# Minibinder variants against a PRC-barrel domain-containing protein

The target was a PRC-barrel domain-containing protein from Alphaproteobacteria.

Target sequence: MDSIDSEGCDEDWDQDLADDLIGSSLLVGLTYVDPEGALLGRRQVFGIVETVDAEAGIVIRTGDGHAPFTVAPLLDAIEVGEPGLYQLADQDRVVENPDFTALFTVTRPRRN

Starting binder sequence: PPRYLLRYQEAILEMLRPYNRYYNEDYEPYVYLLRKERDRNGNLKIYLEVVYYDKDGDPDYEYFTITIPPRRR

Nothing was measured at the bench; all structures and outcomes here are computed predictions.

## I66→P

I66, in the binder's third strand, rested against target F104. Honestly, the I66→P mutant looked like a large step backward in the prediction and was dropped. Proline only grazed target T105 and V106, and binder F64 lost its contact with target R108. Proline fits poorly in strands, so it probably both removed hydrophobic packing and strained the segment that paired with the target.

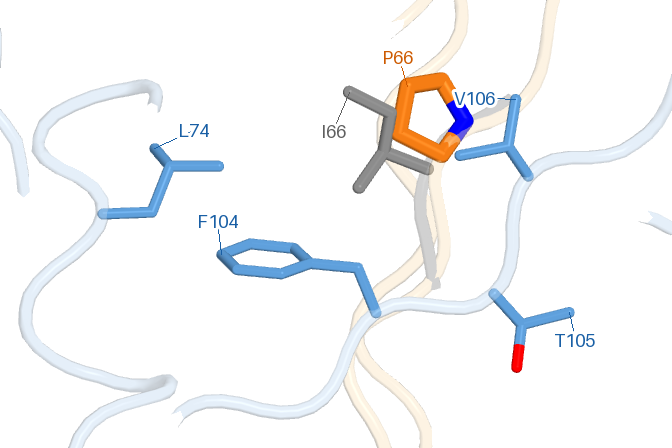
Binder I66→P, with the old side chain gray, the new one orange, and target L74, F104, T105 and V106 blue. Each close-up shows one of several predicted models, with close polar atoms joined by dashes; the discussion ignores those that don't recur across predictions.

## R72→L

Binder loop residue R72 formed salt bridges with target E79 and E82, plus a backbone hydrogen bond to E79. With R72→L, the binder was predicted to grip the target better, and this variant became the running best. Leucine kept only a glancing contact with E79, while binder Y19 gained a hydrogen bond to the backbone of target L40. The local contacts, which had thinned, did not explain the gain.

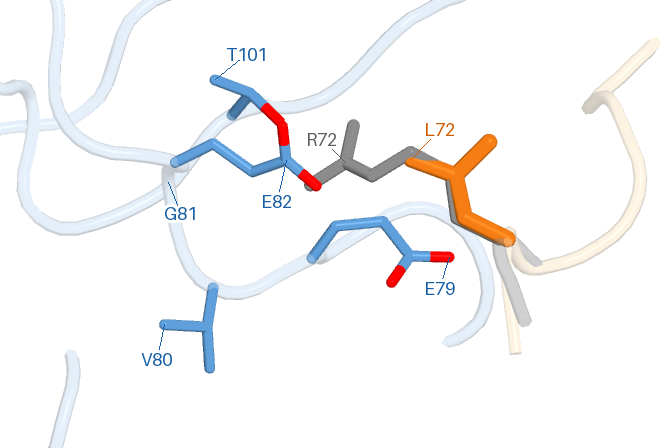
Binder R72→L beside target E79, V80, G81 and E82.

## L5→R

L5, in a binder loop, had no consistent contact with the target. Taken on its own, L5→R appeared binding-neutral in the model, so leucine stayed. Arginine found no lasting partner either, which suggested that this position contributed little to the interface.

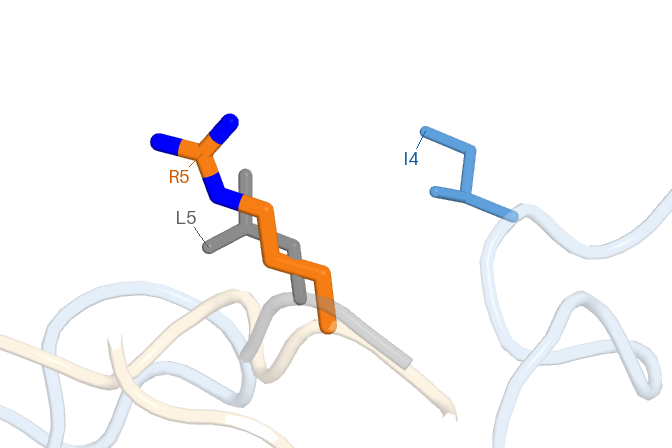
Binder L5→R near target I4.

## P18→V

P18, in the loop after the binder's helix, lay against target Y32. With P18→V in place, predicted binding was weaker than for the running best, and proline was kept. Valine still touched Y32, but binder Y19 lost its hydrogen bond to the backbone of target L40. Proline's rigid ring may have helped position the neighboring tyrosine.

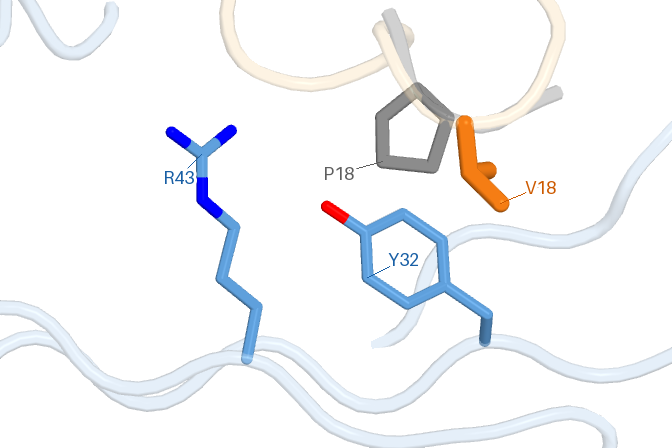
Binder P18→V with target Y32 and R43.

## R17→K

R17, in the binder's helix, placed its positive charge close to that of target R43. The R17→K mutant looked like a wash in the prediction and was not kept. Lysine made no regular target contact, and elsewhere binder K36 gained a salt bridge with target D12. Easing the apparent repulsion and adding a charge pair seemed to count for little.

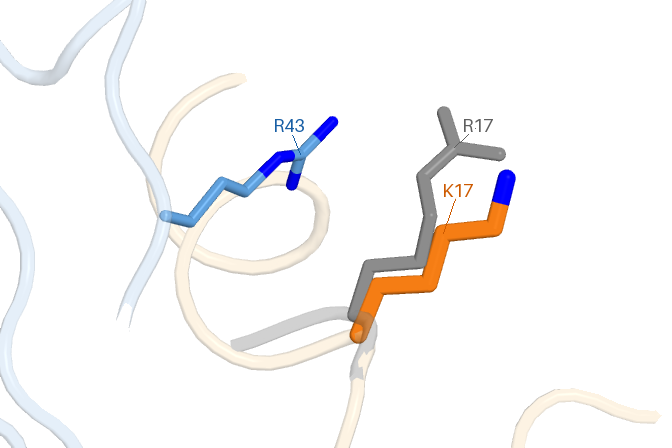
Binder R17→K near target R43.

## Y8→F

Binder loop residue Y8 leaned on target A72, P73 and L74 and shared a main-chain hydrogen bond with target E55. With Y8→F, the modelled grip was about the same, and tyrosine stayed. Phenylalanine preserved the packing and reached target E7, but the bond to E55 disappeared. The tyrosine hydroxyl was apparently dispensable.

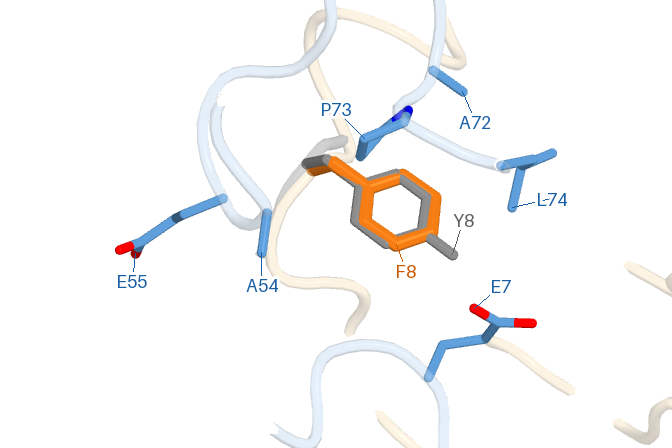
Binder Y8→F among target E7, E55, A72, P73 and L74.

## R21→D

R21, in a binder loop, only brushed target R111. By itself, R21→D appeared neutral for computed binding and was set aside. Aspartate did form a salt bridge with R111. Charge pairs between loops often compete with water, which may be why this one brought no clear benefit.

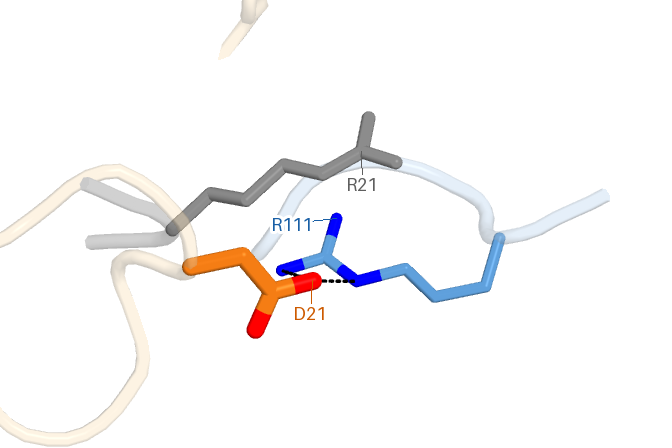
Binder R21→D next to target R111.

## T65→S

T65, in the binder's third strand, was hydrogen-bonded to target T107, backbone to backbone. With T65→S in place, predicted binding was about the same as for the running best, which kept threonine. Serine maintained the same bond, so threonine's extra methyl group probably mattered little to the pairing.

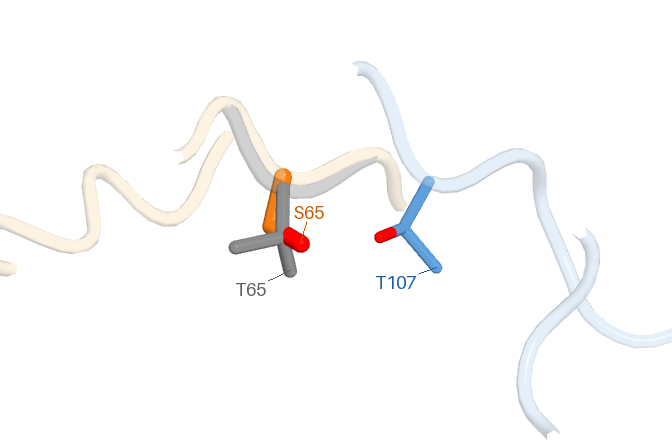
Binder T65→S alongside target T107.

## Y8→N

Binder Y8 still held its contacts with target A72, P73 and L74 and its main-chain bond to target E55. Honestly, the Y8→N mutant looked like a wash in the model, and it was not carried forward. Asparagine retained only the P73 contact, while binder Y4 picked up target D5. Either the aromatic ring contributed less than its contacts implied, or the new contact offset its loss.

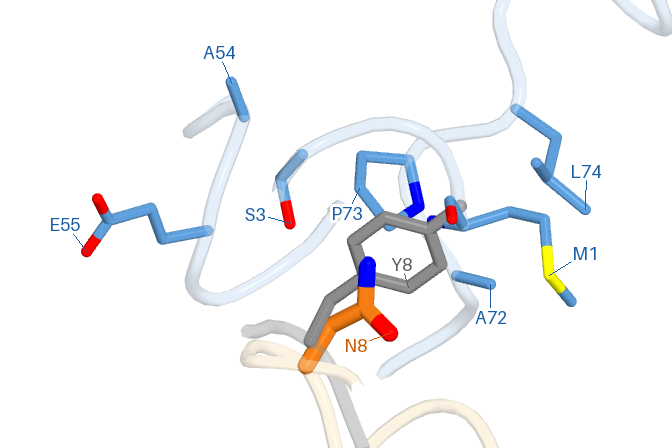
Binder Y8→N with target E55, A72, P73 and L74.

## K36→N

In the running best, K36 of the binder's first strand had no stable target partner. With K36→N, the binder was predicted to hold the target about as well, so lysine remained. Asparagine merely skimmed target E7 and G8, probably too lightly to matter.

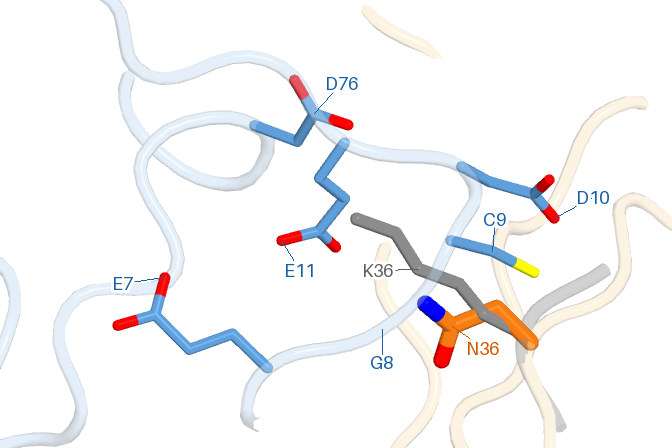
Binder K36→N near target E7, G8, C9 and D76.

## L72→I

The leucine adopted at binder position 72 made only faint contact with target E79. Taken on its own, L72→I appeared to disfavor binding in the prediction and was dropped. Isoleucine made a backbone hydrogen bond to E79. Binder Y19 exchanged its bond to the backbone of target L40 for bonds to the backbones of target V33 and V106, and also settled against V106.

Both side chains are hydrophobic, so that property alone could not explain the preference for leucine. Isoleucine's branching near the backbone may have altered how the binder sat.

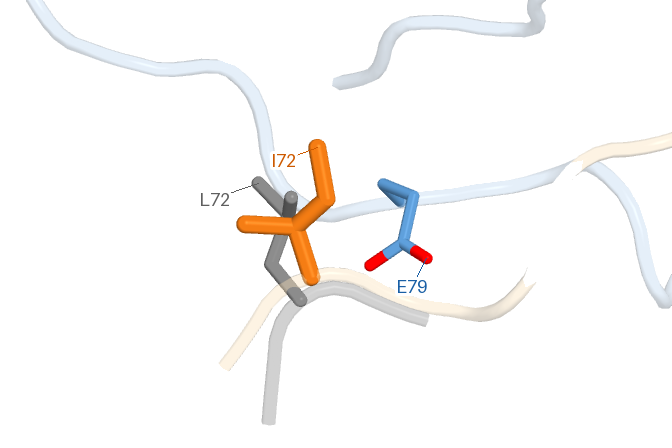
Binder L72→I beside target E79.

## T65→N

Binder T65 paired with target T107 through the main chain. With T65→N in place, computed binding was weaker than for the running best, and threonine stayed. Asparagine kept the pairing and added another hydrogen bond to T107. However, binder Y19 lost its bond to target L40, and binder R17 no longer sat near target R43. Asparagine generally suits strands less well than threonine or serine, a cost that may have outweighed the added bond.

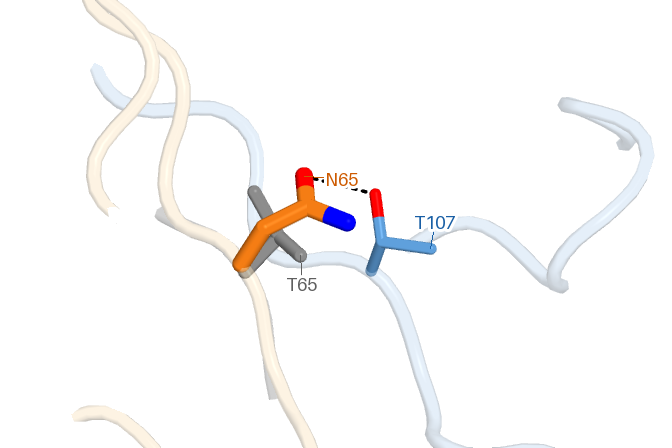
Binder T65→N alongside target T107.

## A11→S

A11, in the binder's helix, nestled against target V71 and A72. The A11→S mutant looked like an improvement in the prediction, and the mutation joined R72→L in the running best. Serine kept both contacts and also touched target T70, as alanine had in the starting design, while binder I12 came away from target A72. The slightly larger side chain may have seated the helix more snugly; no new hydrogen bond appeared to account for the gain.

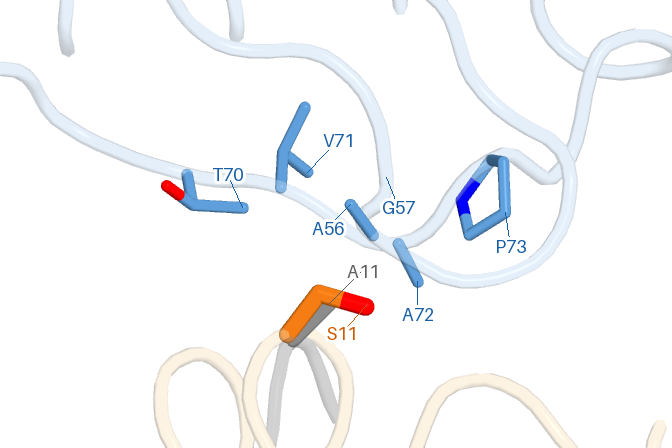
Binder A11→S against target T70, V71 and A72.

## F64→Y

F64, in the binder's third strand, lay against target R108 and P109. With F64→Y, the binder was predicted to grip the target worse, so phenylalanine was retained. Tyrosine touched the same residues, and binder I12 regained target A72. These contacts did not explain the decline, although a hydroxyl with no partner might carry a desolvation cost.

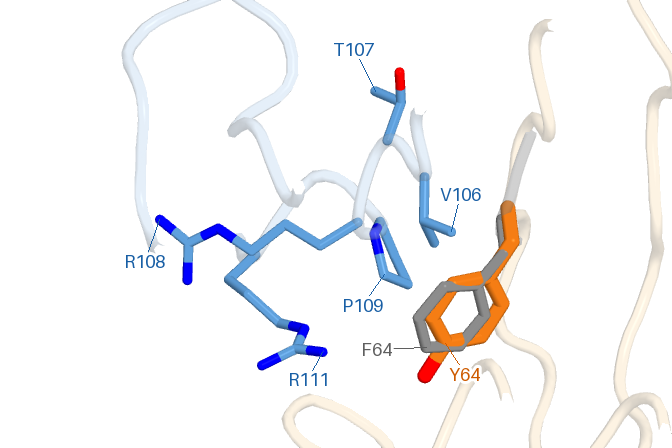
Binder F64→Y with target V106, R108, P109 and R111.

## V50→I

V50, in the binder's second strand, made no persistent target contact. On its own, V50→I appeared to disfavor modelled binding and was discarded. Isoleucine did not engage the target either, though binder I12 again met target A72. The effect was presumably indirect, perhaps from extra bulk within the binder's own fold.

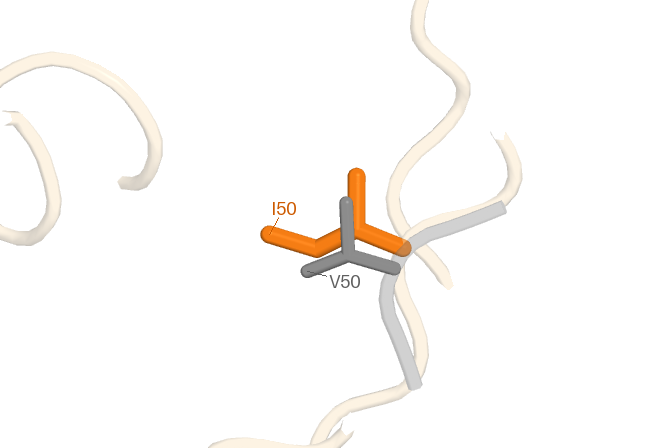
Binder V50→I, with no target residue near enough to draw.

## M15→L

M15, in the binder's helix, reached among target L30, V71, A72 and F104 and made a backbone hydrogen bond to target Y32. With M15→L in place, predicted binding was far weaker than for the running best, and methionine was kept. Leucine preserved only the L30 contact and the bond to Y32.

Elsewhere, binder Y8 lost target A72 as binder I12 gained it, and binder F64 lost target R108. Binder Y19 switched its hydrogen bonding from the backbone of target L40 to those of V33 and V106. The shorter, branched leucine likely could not fill the hydrophobic patch that flexible methionine spanned.

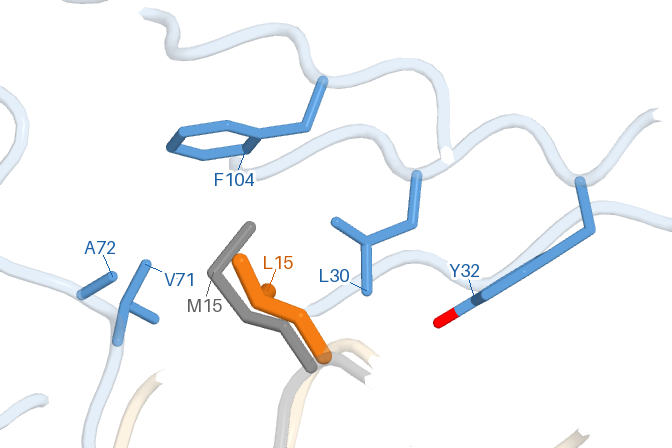
Binder M15→L among target L30, Y32, V71, A72 and F104.

## R7→K

Binder loop residue R7 formed a salt bridge with target E55. Honestly, the R7→K mutant looked like a wash in the model, and arginine stayed. Lysine only grazed target A54 and E55, while binder I12 recovered its contact with target A72. The salt bridge therefore seemed to contribute little.

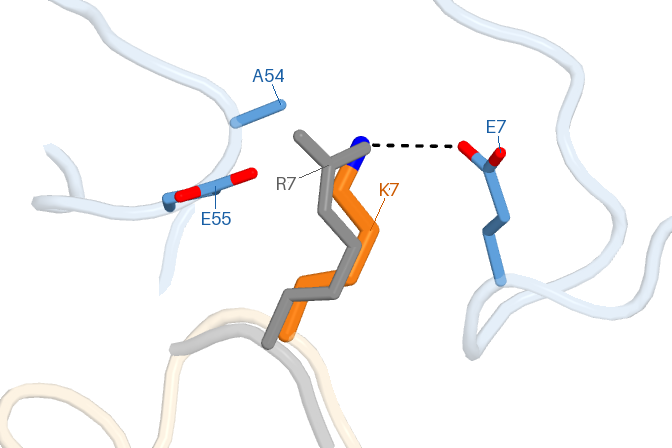
Binder R7→K near target E7, A54 and E55.

## A11→S + R72→L

The best design overall carried A11→S + R72→L. It was predicted to improve on the starting binder, and its interface was modelled with confidence.

Final binder sequence: PPRYLLRYQESILEMLRPYNRYYNEDYEPYVYLLRKERDRNGNLKIYLEVVYYDKDGDPDYEYFTITIPPRLR

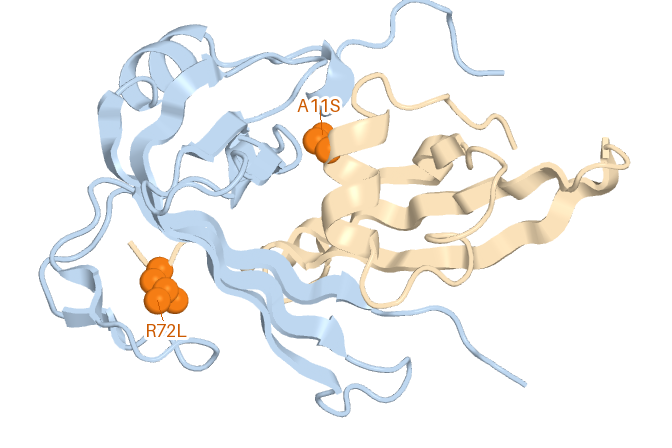
The final complex, with the target pale blue, the binder pale orange, and the changed binder side chains S11 and L72 as orange spheres.

The predictions favored a binder that covered the target's hydrophobic surface at L30, V71, A72, L74 and F104 with a helix and a strand. On the binder's helix, they favored long, flexible methionine over leucine at position 15, and serine over alanine at 11. On its strand, T65 and T67 paired with the backbone of target T107 and T105, while binder I66 and I68 supplied hydrophobic packing; positions 67 and 68 were never varied. Threonine or serine suited binder position 65, and the preferred residues among those tried were phenylalanine at 64, proline at 18 and leucine at 72.

The predictions argued most strongly against proline at binder position 66 and leucine at 15. They also disfavored valine at 18, isoleucine at 50 or 72, tyrosine at 64 and asparagine at 65. Binder positions 5, 7, 8, 17, 21 and 36 tolerated the mutations tried. Overall, predicted binding appeared to depend more on side-chain fit and an undisturbed pairing strand than on extra salt bridges or hydrogen bonds.